# Shaping a nanobody against a Bradyrhizobium DUF6894 protein

The target is a DUF6894 family protein from an unclassified Bradyrhizobium, possibly just one domain of it. Its site combines strands and loops with an adjoining helical surface.

Target sequence: MSLFYFDIWDGESLVVDEEGLDLASRRAAEIEAALSLADIAKQLEPFDSSDGLAIIVRDASGPVSRATFIGERVRQVN

Starting nanobody: QVQLVESGGGLVQAGDSLRLSCAASGRTYRLISMGWFRQAPGKERERVASIEISKGTTDYADSVKGRFTISRDNAKRTLYLQMNTLKPEDTAVYYCAARDYSGNDYWGQGTQVTVSS

The predicted pose of the binder on its target:
């Protein structure tokens, strides 16, 4: 088990995780970030954001992974 | 999962002040809002105050505006409710609540506030 931190970029602000979460591995932390990013995309309007959404995964030594969601509308739907 | 534990309730006289605390633990990075609710005997639970975590935007019920202040200490993952100029009608069980990105609601066990006249 290792302590990982999950900072969230919501398109306007970065919310820093100061508590952390005890997880089995870096891969477990990356899965956690990916699942949370999907939930964020469901609750926000990510296709309206030009900056995208991101979760920065950190451990005691600093950033280790970044999960990013970027939605793009490539064709206008009537 | 998020766990919420309230403290700071008690018996006070009308006009007194009281500060409630709510300690949050678990997947707190997932929270988007926190707030205080209250329920008096025989009444429906009502929202007292809320705060958006990313921007810090606050909202208050009309009955407590100017008397109550919600605040949050990010470093300690603690939510506060400063209650000034307490009235007997503020008597209730006060609950800390939170909502996460998945739409899940989390509730504490509540803390009793009793204001005698």
């Amino acid at each position: 088990m290792s302590l990982f931190y999950f900072d969230i970029w919501d398109g306007e602000s970065l919310v820093v995780d100061e508590e952390g979460l005890d997880l089995a591995s870096r891969r477990a932390a990356e899965i956690e970030a990916a699942l949370s990013l999907a939930d964020i995309a469901k609750q926000l309007e990510p296709f309206d954001s030009s900056d995208g959404l991101a979760i920065i995964v950190r451990d005691a030594s600093g950033p280790v992974s970044r999960a990013t969601f970027i939605g793009e509308r490539v064709r206008q739907v009537n | 999962q998020v766990q919420l534990v309230e403290s700071g309730g008690g018996l006070v006289q009308a006009g007194d002040s009281l500060r409630l605390s709510c300690a949050a633990s678990g997947r707190t990075y997932r929270l988007i809002s926190m707030g205080w609710f209250r329920q008096a005997p025989g009444k429906e639970r009502e929202r007292v105050a809320s705060i958006e975590i990313s921007k810090g935007t606050t909202d208050y019920a009309d009955s407590v505006k100017g008397r109550f202040t919600i605040s949050r200490d990010n470093a300690k993952r603690t939510l506060y409710l400063q209650m000034n100029t307490l009235k007997p009608e503020d008597t209730a069980v006060y609950y800390c609540a939170a909502r996460d990105y998945s739409g899940n609601d989390y509730w504490g066990q509540g803390t009793q506030v009793t204001v005698s006249s």

Both chains are numbered sequentially, without an antibody numbering scheme. All structures here are models, and every effect on binding is computed from them rather than measured.

The target offers hydrophobic F6, I8, V15, L21 and I40 among acidic D10, E12, D17, E19, E32 and D39. At the start, the nanobody meets this surface with CDR1 residues R27 to R30, CDR3 residues Y101 and S102, and framework R77. Each variant is compared with the working design, the best so far.

## K55R and S102G

What follows from K55R in CDR2 together with S102G in CDR3?

The variant is a better predicted binder and becomes the working design. K55 has no steady target contact, whereas R55 forms salt bridges with the target's D10 and E12. G102 gives up serine's hydrogen bond to target D39 and only brushes it. The new charge pairing may outweigh that loss, though neither swap is tested alone.

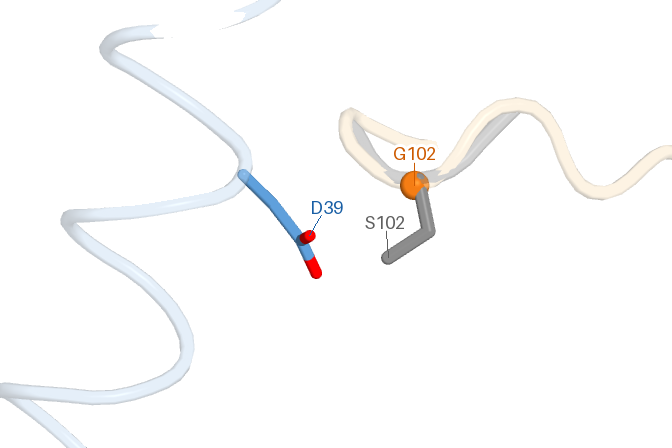
S102G beside target D39, with the old side chain gray, the new one orange and target residues blue. Only one of the repeated predictions is pictured each time, with dashes for its possible hydrogen bonds; a bond that most other predictions lack is treated as absent in the text.

## G26N

How does asparagine fare in place of CDR1's G26?

Predicted binding is better, and N26 is carried forward. Either residue hydrogen-bonds to target E19 through its backbone. The gain appears next door: binder R27 and T28 add backbone hydrogen bonds to E19, and T28 settles against it. Replacing flexible glycine may favor a loop shape that cradles this carboxylate.

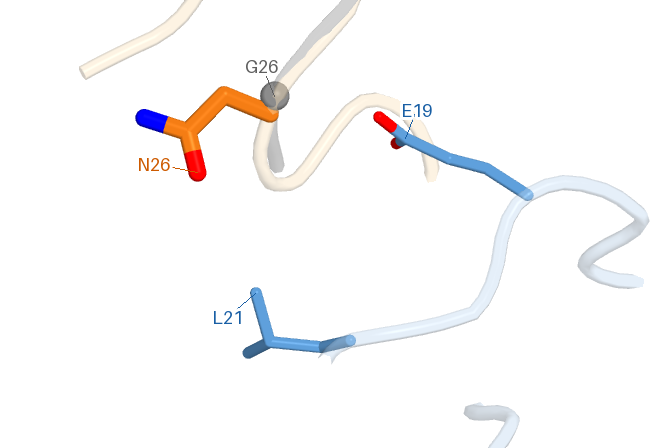
G26N near target E19 and L21.

## T28I

What happens when CDR1's T28 becomes isoleucine?

This is a far poorer predicted binder, so T28 stays. Threonine nestles against target E19 and hydrogen-bonds to it through both backbone and side chain; with isoleucine, no reliable pose emerges. A bulkier side chain with no hydroxyl probably suits that acidic neighbor badly.

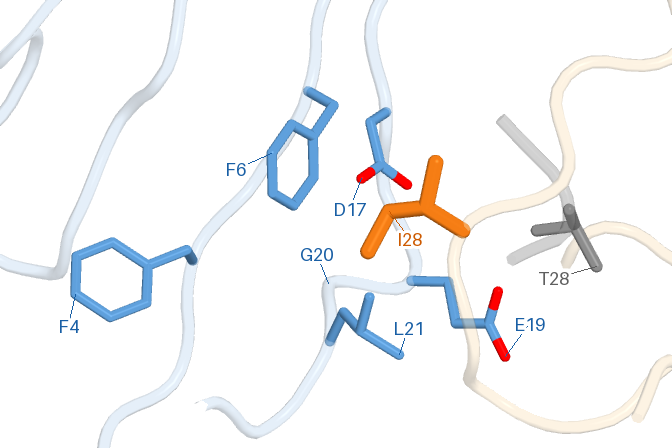
T28I laid onto the working design's pose, near target D17, E19 and L21.

## N26G and Y29F

Where do the CDR1 swaps N26G and Y29F leave the design?

They make a poorer predicted binder and are dropped. Binder Y29 rests against target F6, I8, D17, E32 and S36, hydrogen-bonding to the last two. Phenylalanine keeps most of the packing but loses I8 and those hydrogen bonds. G26 merely grazes target L21, and the backbone bonds from positions 26 to 28 to E19 disappear. Either loss could matter.

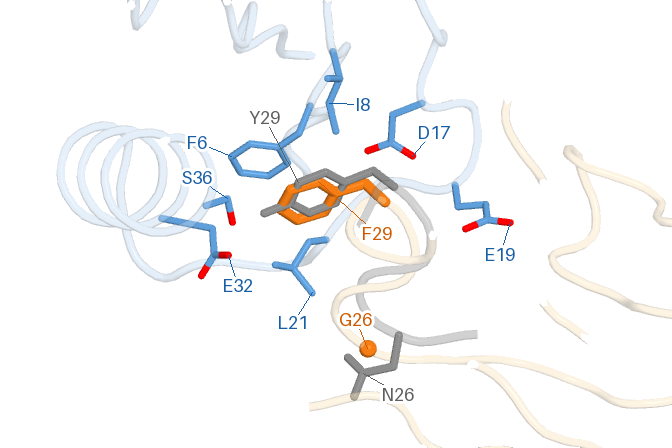
Y29F and N26G with target F6, I8, E19, E32 and S36.

## Y29V and R55Y

What comes of pairing Y29V in CDR1 with R55Y in CDR2?

Predicted binding is much poorer, and both are discarded. The model cannot place this variant with confidence. Valine lacks the ring and hydroxyl that Y29 sets between target F6 and E32, while tyrosine cannot reproduce R55's salt bridge, which in the working design is with target E12.

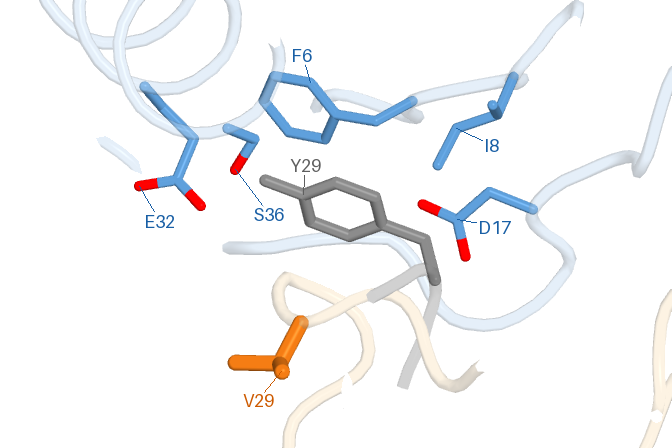
Y29V laid onto the working design's pose, near target F6, I8 and E32.

## G103S

What does serine do at CDR3 position 103?

The variant is about as good a predicted binder as the working design, which keeps G103. Glycine makes no steady contact and serine only skims target Q43, suggesting that this position lies at the interface's edge.

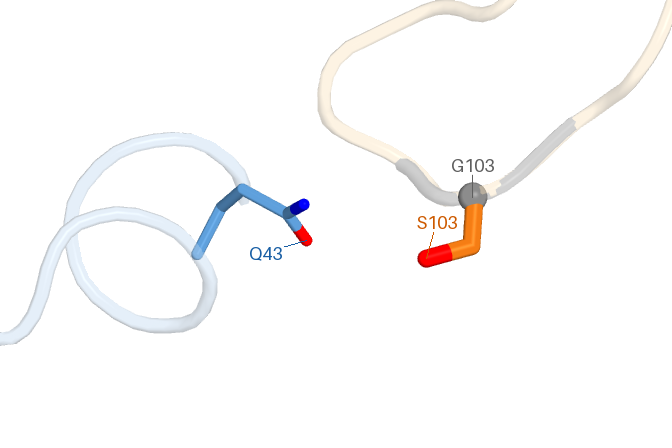
G103S beside target Q43.

## Y29G and S54D

How does the design respond to Y29G in CDR1 plus S54D in CDR2?

A far poorer predicted binder results, and neither swap is kept. Its placement is uncertain. Glycine removes the whole side chain that lies against target F6 and I8. Binder S54 hydrogen-bonds to target D10, so aspartate there would plausibly bring like charges together.

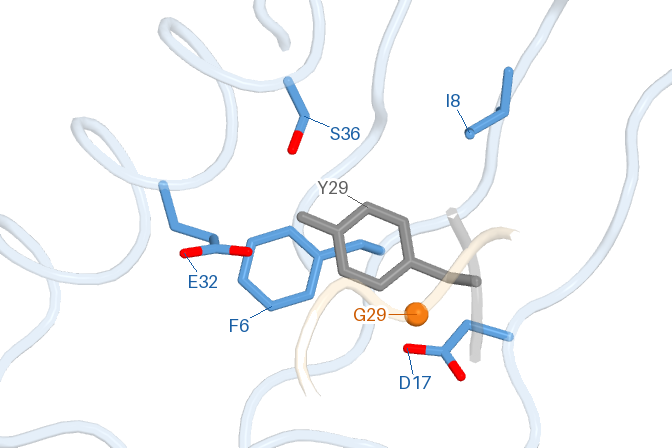
Y29G laid onto the working design's pose, near target F6, I8 and S36.

## E52S and S54R

What is the effect of E52S and S54R, both in CDR2?

The pair gives a better predicted binder, which becomes the working design. Where S54 only hydrogen-bonds to target D10, R54 forms a salt bridge with it and lies along D10 and V15. It also hydrogen-bonds to the backbones of target I8 and S13 and to the S13 side chain. Arginine's reach and hydrogen-bond donors seem well matched here. Position 52 has no steady contact either way, but removing its negative charge near an acidic target may contribute.

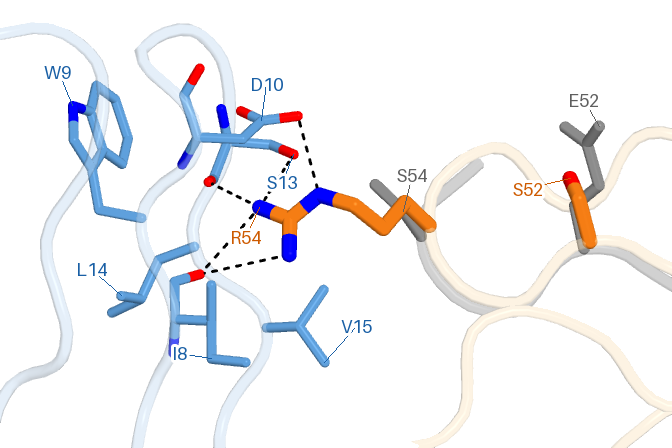
S54R and E52S with target I8, D10, S13 and V15.

## R54Y and R55K

How do R54Y and R55K play out in CDR2?

They yield a much poorer predicted binder, so both arginines stay. No dependable pose is found. Tyrosine cannot form R54's salt bridge with target D10. Lysine keeps the charge that R55 presents to target E12, but has no steady contact at this position in the starting design.

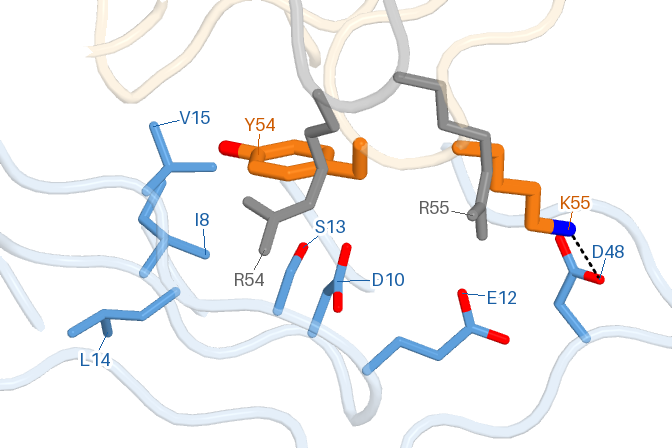
R54Y and R55K near target D10, E12, S13 and V15.

## T28V and R30N

What if CDR1 takes T28V and R30N?

The outcome is a far poorer predicted binder, which is set aside. Its binding geometry is unresolved. Valine mimics threonine's shape without the hydroxyl for target E19. Binder R30 hydrogen-bonds to target S36 and forms a salt bridge with D39, which short, neutral asparagine cannot do. The two effects cannot be separated.

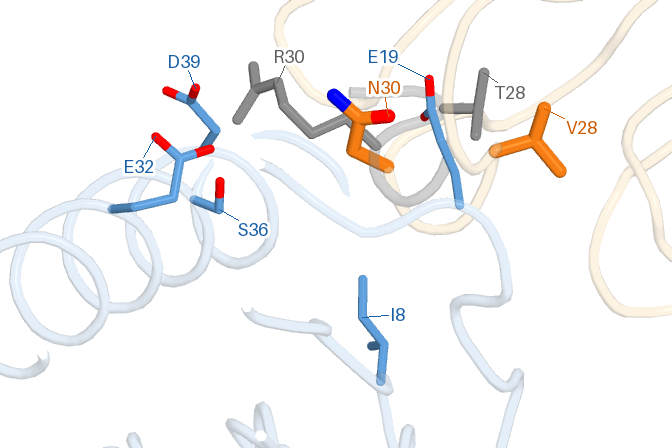
R30N and T28V laid onto the working design's pose, near target E19, S36 and D39.

## Y29M

How does methionine compare with tyrosine at CDR1 position 29?

It makes a much poorer predicted binder, and Y29 remains. This swap alone leaves the model without a trustworthy pose. Methionine is hydrophobic, but apparently cannot replace a flat ring against target F6 and I8 tipped with a hydroxyl for E32 and S36.

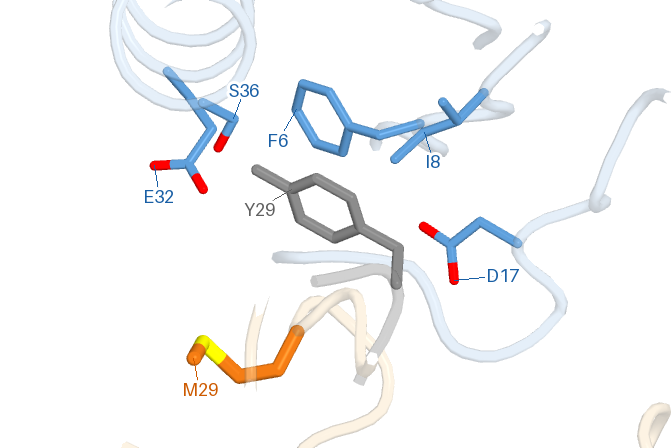
Y29M laid onto the working design's pose, near target F6, I8, E32 and S36.

## Y29N and Y101N

What results from Y29N in CDR1 alongside Y101N in CDR3?

Predicted binding becomes far poorer, so both tyrosines are retained. The variant finds no convincing placement. Y101 leans against target I8, D39 and I40, and Y29 also touches I8. Small, polar asparagines would probably leave this hydrophobic patch uncovered.

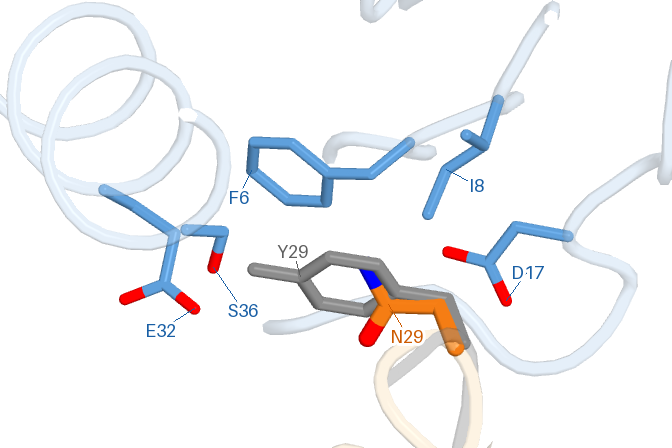
Y29N laid onto the working design's pose, near target F6, I8 and D17.

## R55Y and G103H

How does R55Y in CDR2 combine with G103H in CDR3?

Together they give a much poorer predicted binder and are not adopted. H103 presses against target Q43 and hydrogen-bonds to it, where glycine now makes only glancing contact. However, Y55 loses the salt bridge with target E12 and scarcely reaches D10, and binder R27 loses its backbone bond to E19. The added contact seems not to repay these losses.

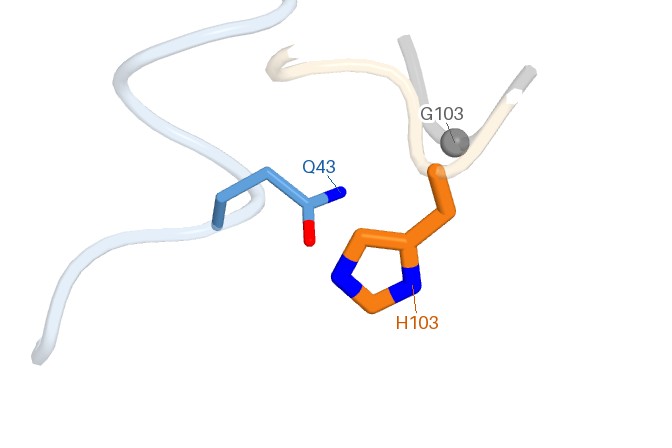
G103H beside target Q43.

## R54L and G102S

What do R54L in CDR2 and G102S in CDR3 bring?

This variant is a far poorer predicted binder, leaving the working design unchanged. Its pose is in doubt. Leucine might cover target V15, but offers no charge for D10 or hydrogen bond for S13. G102 only brushes target D39 and Q43, and the starting design accommodates serine there, so R54L is the likelier cause.

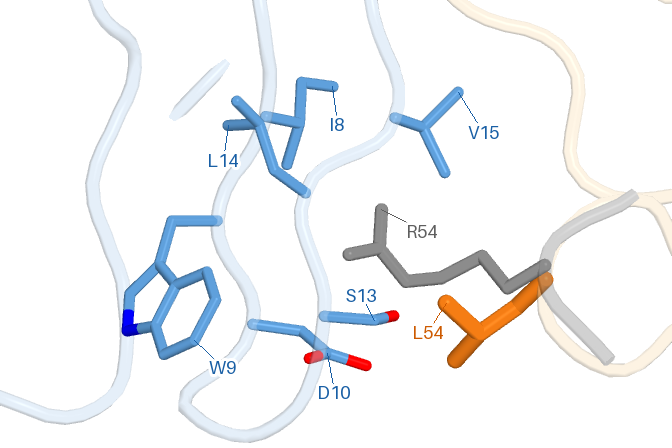
R54L laid onto the working design's pose, near target D10, S13 and V15.

## Y29E and G103S

What happens with Y29E in CDR1 and G103S in CDR3?

Predicted binding is much poorer, and the swaps are dropped. No credible pose appears. Glutamate would replace Y29's ring with a negative charge beside target D17 and E32. G103S, near target Q43, makes little difference alone in an earlier design, which points toward Y29E.

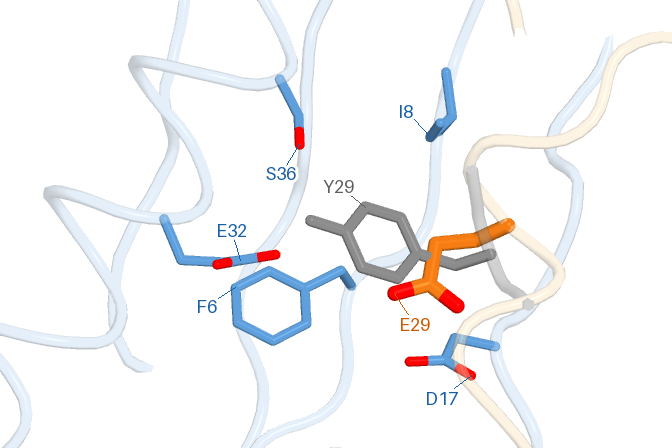
Y29E laid onto the working design's pose, near target F6, D17 and E32.

## T28S and R30I

How does CDR1 take to T28S with R30I?

The result is a far poorer predicted binder and is not kept. The model settles on no firm pose. Serine preserves a hydroxyl for target E19 but lacks threonine's methyl, while isoleucine cannot make R30's polar contacts with target S36 and D39. Whether serine alone is tolerated remains open.

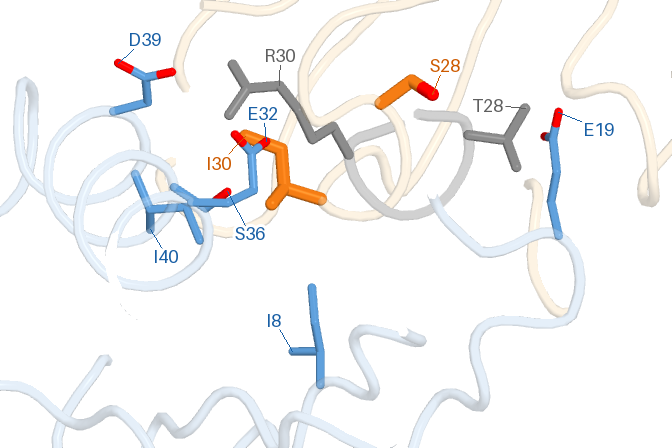
R30I and T28S near target E19, S36 and D39.

## T28K and Y101I

What follows from T28K in CDR1 with Y101I in CDR3?

The pair makes a much poorer predicted binder, so neither carries forward. Placement is again unreliable. Lysine complements the charge of target E19, but may be too long for threonine's close fit. Isoleucine may not span target I8, D39 and I40 as tyrosine does.

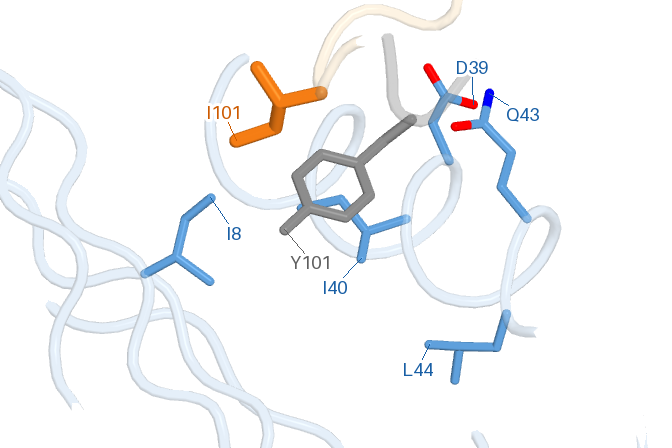
Y101I near target I8, D39 and I40.

## The resulting design

The best design overall comes from the E52S and S54R variant and also carries G26N, K55R and S102G. It is a far better predicted binder than the start, with a confidently modelled interface.

Final nanobody: QVQLVESGGGLVQAGDSLRLSCAASNRTYRLISMGWFRQAPGKERERVASISIRRGTTDYADSVKGRFTISRDNAKRTLYLQMNTLKPEDTAVYYCAARDYGGNDYWGQGTQVTVSS

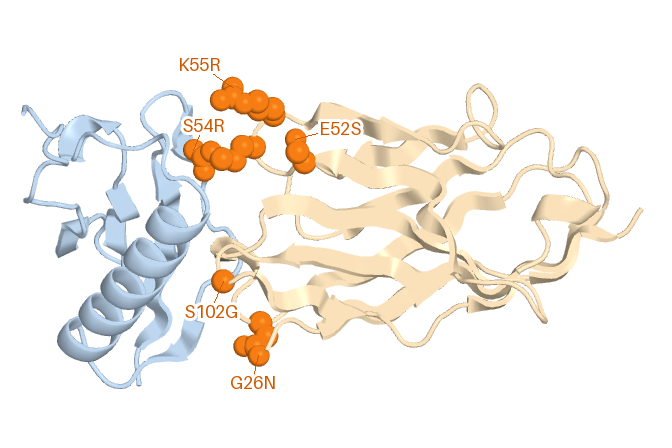
The whole final complex, with the target pale blue, the binder pale orange and side chains that differ from the start as orange spheres.

## What this target wants

The predictions favor a CDR1 that wraps target E19, using the backbone of binder N26, R27 and T28 plus threonine's hydroxyl. They favor tyrosine at binder position 29, with its ring against target F6 and I8 and its hydroxyl toward E32 and S36. Binder Y101 covers target I8 and I40, though it is never changed alone.

Around this core, the models favor arginines facing the target's acids: R54 with D10, R55 with E12 and R30 with D39. R27, paired with target E32, and R77, against E19, are never varied.

The predictions argue against non-aromatic residues at binder position 29, hydrophobic replacements for T28, and trading away the arginines at 30, 54 and 55, although the evidence on these arginines comes from paired swaps. Reaching for target Q43 from position 103 shows no predicted benefit in the variants tried.